Q: The target is a tail assembly chaperone, with this sequence: MTNILTFDDLMAEVEETYKAIPFQGPTGEVFNLRALVLLPRHERKAILDAVKIVNDGESDADSQEDAIDAVLLAVADNANGFSAVLDALPLAAKAKLIKAWSEATQAPEA

The starting design is a 71-residue minibinder: DNKDMLILKVFRAFLKAFAKIEEDDDDDEKLAKKLNKLQNAFSSGIAVVVETGNEEEVEEIEEEFEKVANQ

The predicted pose of the binder on its target:
């Protein structure tokens, strides 16, 4: 029987539907920045927690950048290496990365 | 760059709407629809501020995100 749905087949279909943007860091490592619907519940809750801390506290530039970093880190498919990349990016570059992410991850219209 | 700052303002509004959607006690189907609508609204809002450079567009974009979050 060849009708078993595998994890890889399911993820391939979802990833074809909800495109990620590949971003190559300074070491040559590629990080795929995923659409929100691809994130497991745990990752979405991590974003929520980071956003609530910023919204509950002072909204200065550093706090806003921390929220930006938390989201970018959560949507990346390899958070361990990506943290160092975010530490190296100036805020203006993060804005441009967010723009690219928004263009690539536009959800399909039903 | 003025457009970079507008992108960040739109992203902040997006995060507020995202938090609202995630805090609501919706079933998984409704949650997914809201997240998809929010993602599309975000992408459209970024395109508008990049094309126009107009800060007044941010308020209209914020209102759209709130509508999606409060469905």
């Amino acid at each position: 029987m060849t009708n078993i749905l595998t994890f890889d087949d399911l993820m391939a279909e979802v990833e074809e539907t909800y495109k990620a943007i590949p971003f190559q860091g300074p070491t040559g490592e590629v990080f795929n920045l995923r659409a929100l619907v691809l994130l497991p519940r745990h990752e979405r809750k991590a974003i929520l927690d980071a956003v609530k801390i910023v919204n509950d506290g002072e909204s200065d530039a550093d706090s806003q950048e921390d929220a930006i970093d938390a989201v970018l880190l959560a949507v990346a498919d390899n958070a361990n290496g990506f943290s160092a990349v975010l530490d190296a990016l100036p805020l203006a570059a993060k804005a441009k990365l967010i723009k690219a992410w928004s263009e690539a991850t536009q959800a399909p219209e039903a | 760059d003025n457009k970079d700052m507008l992108i960040l303002k739109v992203f902040r509004a997006f995060l507020k709407a995202f938090a609202k959607i995630e805090e609501d006690d919706d079933d998984d189907e409704k949650l997914a629809k809201k997240l998809n609508k929010l993602q599309n609204a975000f992408s459209s809002g970024i395109a508008v501020v990049v094309e126009t450079g107009n800060e007044e567009e941010v308020e209209e974009i914020e209102e759209e995100f709130e509508k999606v979050a409060n469905q």

Where do they meet?

A: Two binder helices lie against a mostly helical site. On helix 1, Ile7, Leu8, Phe11, Phe14, Leu15 and Phe18 cover a hydrophobic surface that includes the target's Leu36, Ile47, Val51, Ile68, Ala95 and Ile98. Helix 2 runs along the target from Ile98 to the loop carrying Glu109. All structures and outcomes here are computed predictions, with no binding measurements behind them.

Q: With the starting design as the parent, what's the likely effect of F18Y/E23Q?

A: Likely no real change. On helix 1, Tyr18 keeps the phenylalanine's contacts with target Leu36, Arg44 and Ile47, and adds a hydrogen bond to the Arg44 backbone. Gln23 still touches target Leu48 and Lys52 but gives up the salt bridge to that lysine. The effects may be small or may cancel, and neither substitution is kept.

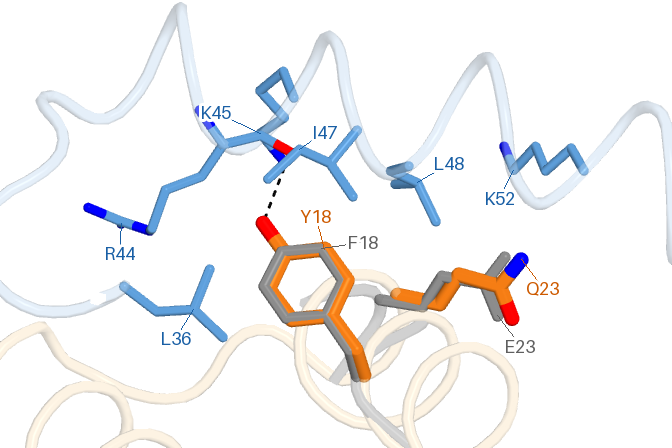
F18Y/E23Q beside target Leu36, Arg44, Ile47, Leu48 and Lys52, with old side chains gray, new ones orange and target residues blue. Throughout, dashed lines are the polar contacts of just the one model drawn; the text follows the consensus of the predictions, so the two can differ.

Q: How does the R12F variant bind compared with the parent?

A: It is predicted to bind more tightly, and becomes the parent. Arg12 on helix 1 rests against target Gln64, whereas Phe12 reaches Ile68 as well. An aromatic ring probably suits this hydrophobic surface better than a charged group does. Elsewhere, binder Asn36 gains contact with target Tyr18, while binder Leu15 and Glu23 lose their packing against Ala67 and Lys52, respectively.

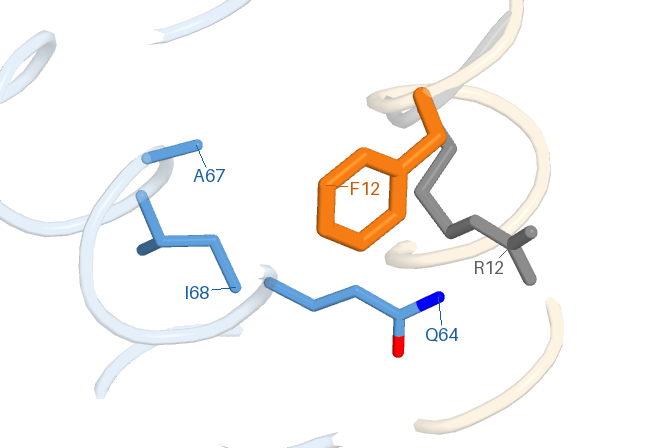
R12F with target Gln64, Ala67 and Ile68.

Q: Where does D28E stand relative to this parent?

A: Level with it in predicted binding, so Asp28 stays. That helix 2 aspartate forms a salt bridge with target Arg41, while the longer glutamate only grazes Arg41 and Arg44. The bridge seems to contribute little.

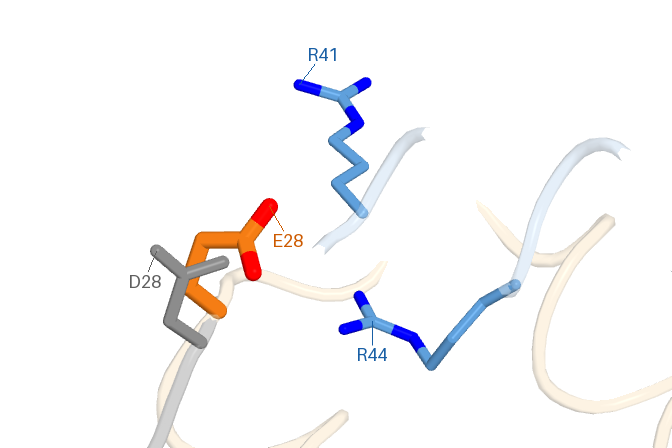
D28E with target Arg41 and Arg44.

Q: What is E23N likely to do?

A: Probably very little, and it is not adopted. Asn23 stays against target Leu48 but loses the salt bridge to Lys52, which again looks dispensable. Binder Leu35 picks up target Arg44, and binder Asn36 lets go of Tyr18.

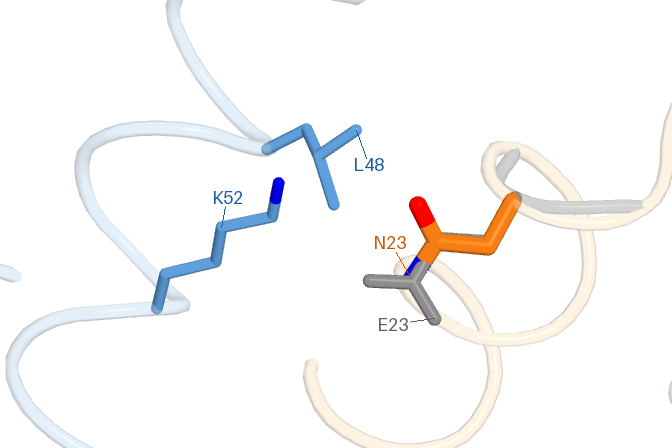
E23N with target Leu48 and Lys52.

Q: How does binding with F42L compare with the parent's?

A: It is modelled as tighter, and Leu42 is carried forward. Phe42 on helix 2 touches target Ile98, Trp101 and Ser102; leucine keeps the latter two. Nearby, binder Asn40 gains contact with target Gln106, and binder Ser43 trades a hydrogen bond to the Ser102 backbone for packing, though some other contacts are lost. The smaller side chain may let the helix settle better, but the contacts alone don't explain the gain.

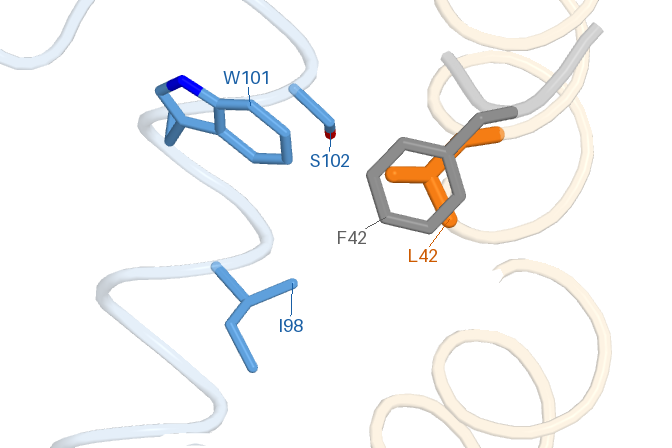
F42L with target Ile98, Trp101 and Ser102.

Q: Is A32I ahead of the parent, behind it or level?

A: Level, by prediction, so the parent stands. Alanine and isoleucine at this helix 2 position both merely brush target Val37, so the added bulk finds nothing more to hold.

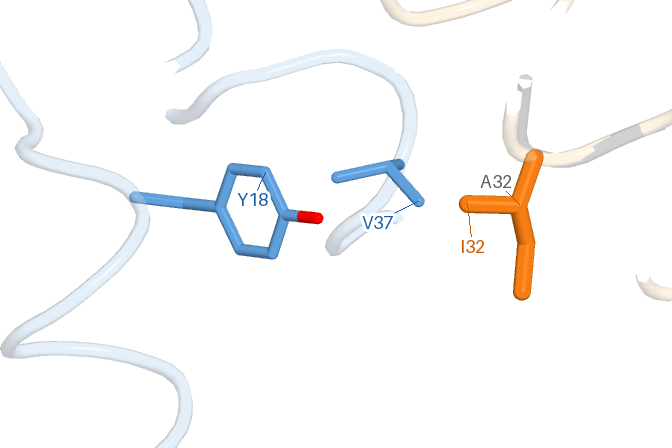
A32I with target Tyr18 and Val37.

Q: What effect is expected from N36A/S43A?

A: No real change, and the pair is set aside. On helix 2, Asn36 hydrogen-bonds to target Tyr18 and touches Ala107, whereas Ala36 hardly reaches the target. Ala43 loses the serine's hydrogen bond to target Gln106 but still lies against Ser102 and Gln106. Neither hydrogen bond appears essential.

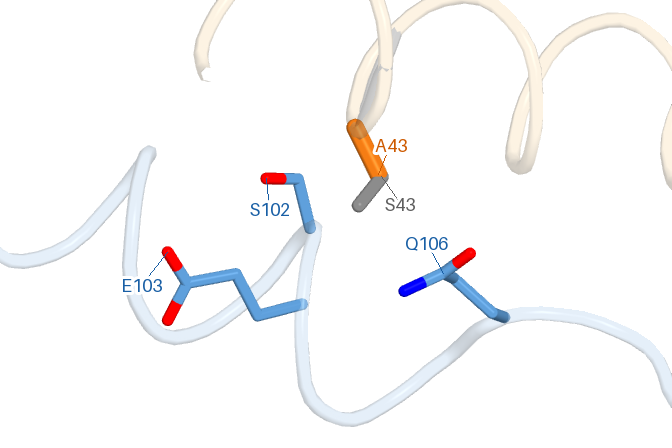
S43A with target Ser102, Glu103 and Gln106.

Q: How well does the A19S variant bind next to the parent?

A: About equally in the model, so it is not retained. Ala19 on helix 1 sits at the edge of contact with target Leu48, Val51 and Asn55, and serine likewise only skims Leu48 and Val51. Binder Glu22 gains contact with Leu48, to no evident benefit.

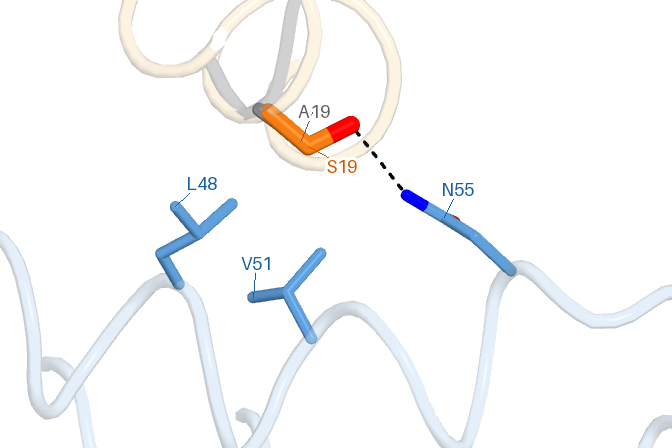
A19S with target Leu48, Val51 and Asn55.

Q: Where does L42I/S43Y place against the parent?

A: Alongside it in predicted binding, leaving the parent unchanged. Ile42 keeps target Trp101 but loses Ser102. Tyr43 adds target Glu103 to the serine's contacts with Ser102 and Gln106, while dropping the hydrogen bond to Gln106. The round seems to exchange contacts without a net gain.

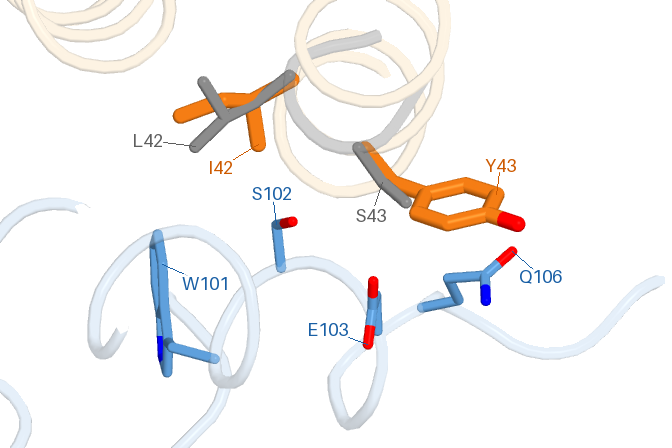
L42I/S43Y with target Trp101, Ser102, Glu103 and Gln106.

Q: What's the likely effect of V50H?

A: Likely none to speak of, and valine stays. Both side chains lie against target Lys99 from helix 2, which suggests that this contact doesn't require a strictly hydrophobic residue.

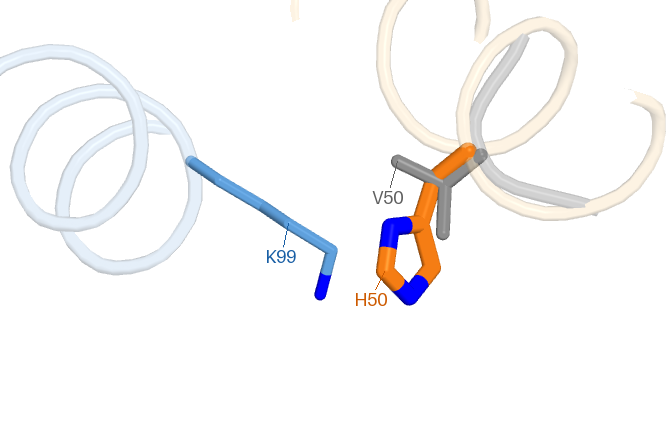
V50H with target Lys99.

Q: And how does the V50P variant bind by comparison with the parent?

A: Far more weakly, the prediction says, so it is dropped. Pro50 loses target Lys99 and finds no stable replacement. Binder Leu42 and Ser43 also lose their packing against target Trp101 and Ser102, respectively. Proline lacks the backbone NH that a helix uses for hydrogen bonding, so it plausibly distorts helix 2.

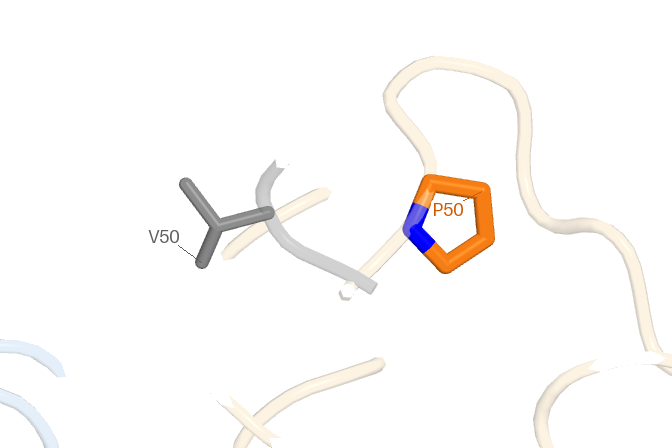
V50P, with the old binder laid onto the new pose.

Q: Where does F18L/S43A stand?

A: Behind the parent in predicted binding, and it is not kept. Leu18 holds target Leu36 and reaches Leu48, but loses the ring's contacts with Arg44 and Ile47. Binder Glu22 also loses its packing and salt bridge with Arg44, and Ala43 again gives up the hydrogen bond to target Gln106. Since S43A is tolerated alongside N36A, the lost ring is the likelier cause, though this round doesn't isolate it.

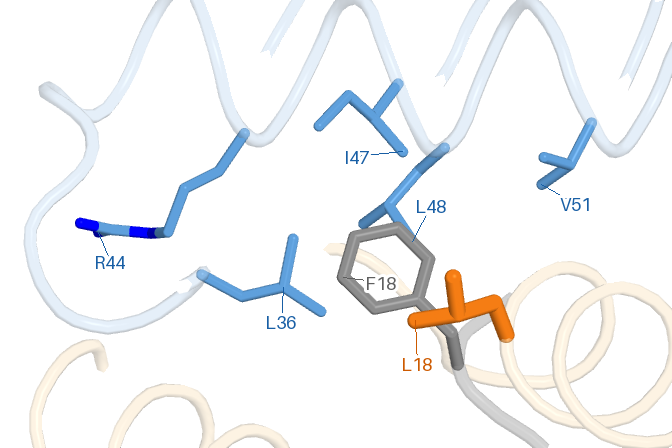
F18L with target Leu36, Arg44, Ile47, Leu48 and Val51.

Q: What is A19Q/S43A likely to do?

A: It likely strengthens binding, and both substitutions enter the parent. Where alanine scarcely reaches, Gln19 lies against target Leu48 and Lys52 and hydrogen-bonds to Asn55 and Asp56. Binder Phe18 and Glu22 also gain Leu48, and Phe12 gains target Val54, although binder Asn36 loses its hydrogen bond to Tyr18. Ala43 keeps the serine's packing without its hydrogen bond. Glutamine's reach is a plausible explanation, given that the short Ser19 makes no difference, but the two substitutions aren't tested separately.

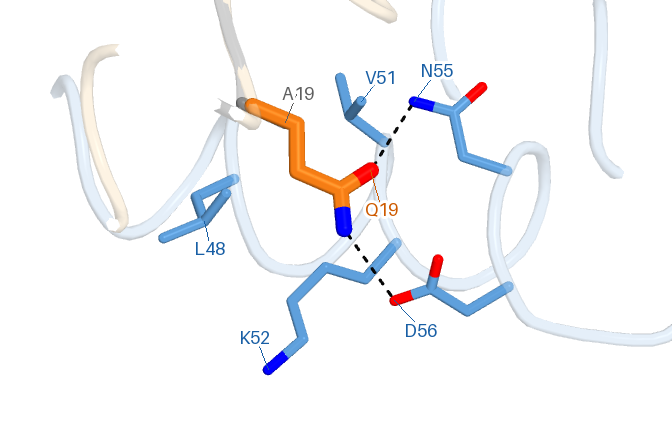
A19Q with target Leu48, Val51, Lys52, Asn55 and Asp56.

Q: How does the I46R variant bind compared with this parent?

A: It is predicted to bind much more weakly, so Ile46 stays. On helix 2, the isoleucine rests against target Lys99. Arginine keeps that contact and forms a salt bridge with target Glu103, but brings its positive charge close to the lysine's, and repulsion may outweigh the bridge. Binder Asp4 and Ile7 lose target Ala92 and Ala95, respectively, and binder Asn40 loses its hydrogen bond to Glu109.

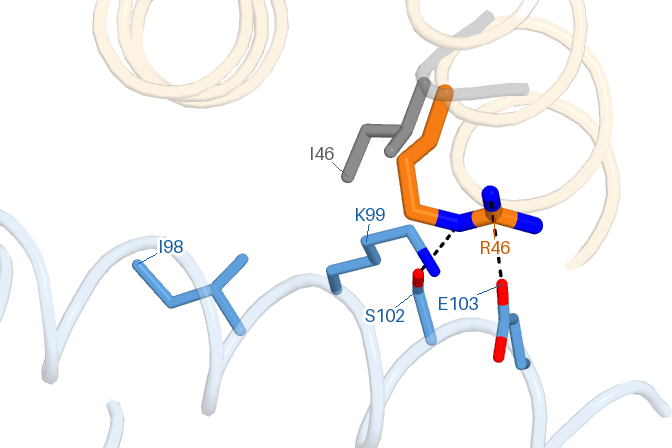
I46R with target Ile98, Lys99, Ser102 and Glu103.

Q: Where does K37Y/I46E come out relative to the parent?

A: Behind it in modelled binding, so neither is adopted. On helix 2, Lys37 touches target Glu109, whereas Tyr37 touches Ala110. Glu46 stays against target Lys99 and hydrogen-bonds to Ser102, but forms no salt bridge. Despite some new packing, binder Asn36 and Asn40 lose their hydrogen bonds to the target's Pro108 backbone and Glu109. Either substitution could be responsible.

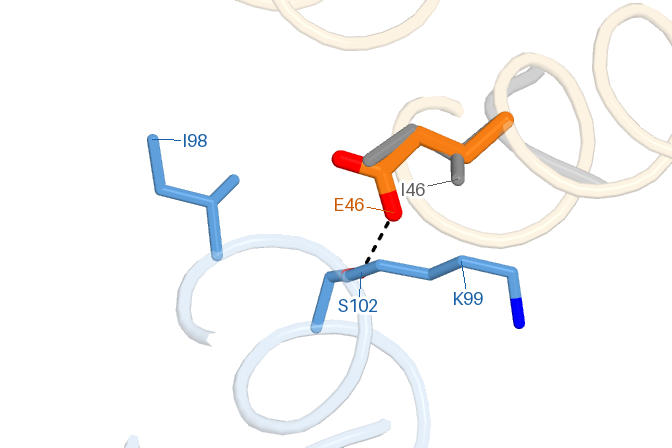
I46E with target Ile98, Lys99 and Ser102.

Q: What effect is expected from I46V?

A: A likely loss in binding, and the parent stands. Valine still touches target Lys99, but the same two hydrogen bonds to the target loop disappear. Being one carbon smaller, it may fill the space less well and shift helix 2, though its own contact doesn't show why.

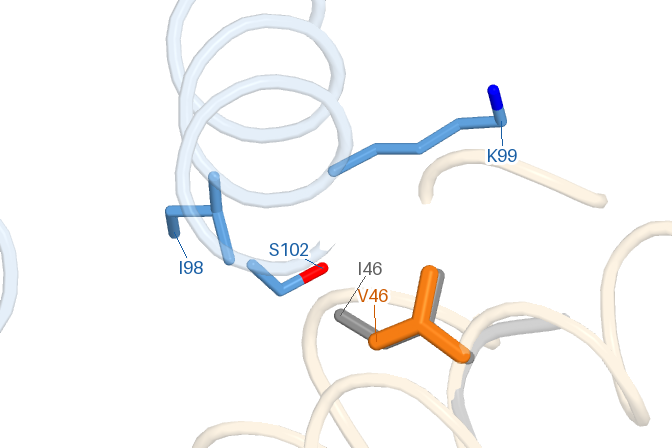
I46V with target Ile98, Lys99 and Ser102.

Q: How does the E23D variant compare with the parent?

A: It is predicted to bind about as well, so Glu23 remains. Aspartate keeps the salt bridge to target Lys52, loses contact with Leu48 and no longer sits close to the like-charged Asp56. Lost packing and relieved repulsion may balance, or both may be minor.

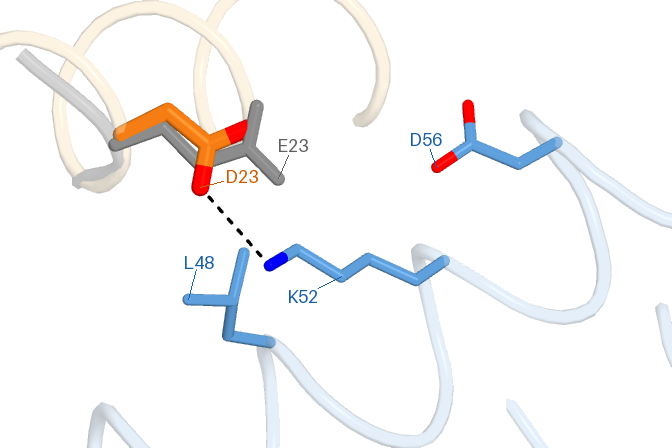
E23D with target Leu48, Lys52 and Asp56.

Q: Which design is best overall?

A: The one carrying R12F/A19Q/F42L/S43A. It is predicted to bind far better than the start, and its interface is modelled with confidence. Its sequence is: DNKDMLILKVFFAFLKAFQKIEEDDDDDEKLAKKLNKLQNALASGIAVVVETGNEEEVEEIEEEFEKVANQ

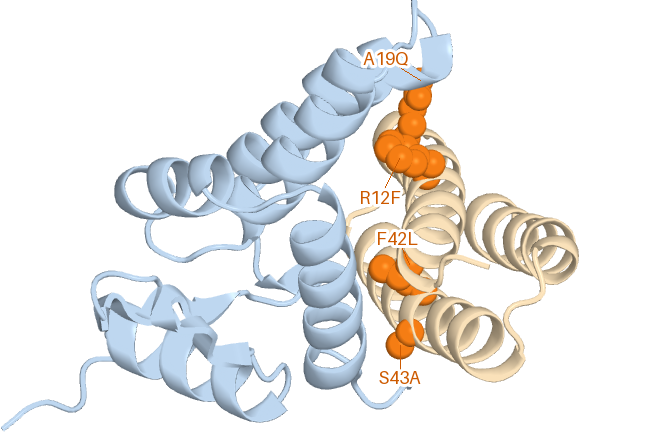
The whole final complex, with the target pale blue, the binder pale orange and the side chains of R12F/A19Q/F42L/S43A as orange spheres.

Q: What does this target want from a binder?

A: The predictions favor a hydrophobic face on helix 1. Binder Ile7, Leu8, Phe11, Phe14 and Leu15 supply much of it, though they are never varied. Phenylalanine at position 12 extends that face over target Val54 and Ile68, and an aromatic ring seems preferred at 18, against target Arg44 and Ile47. At 19, the favored design has a long polar side chain that reaches target Asn55 and Asp56.

On helix 2, they favor leucine over phenylalanine at 42, beside target Trp101, and isoleucine at 46, against target Lys99. Binder Gln39 and Asn40, also never varied, provide hydrogen bonds to target Thr105, Ala107 and Glu109. Binder positions 23, 28, 32, 36 and 43 look tolerant of the replacements tried, and the salt bridges from 23 and 28 seem optional.

The predictions argue most strongly against proline at 50 and arginine at 46. Valine at 46 is also disfavored, as are the paired substitutions that put glutamate there or leucine at 18.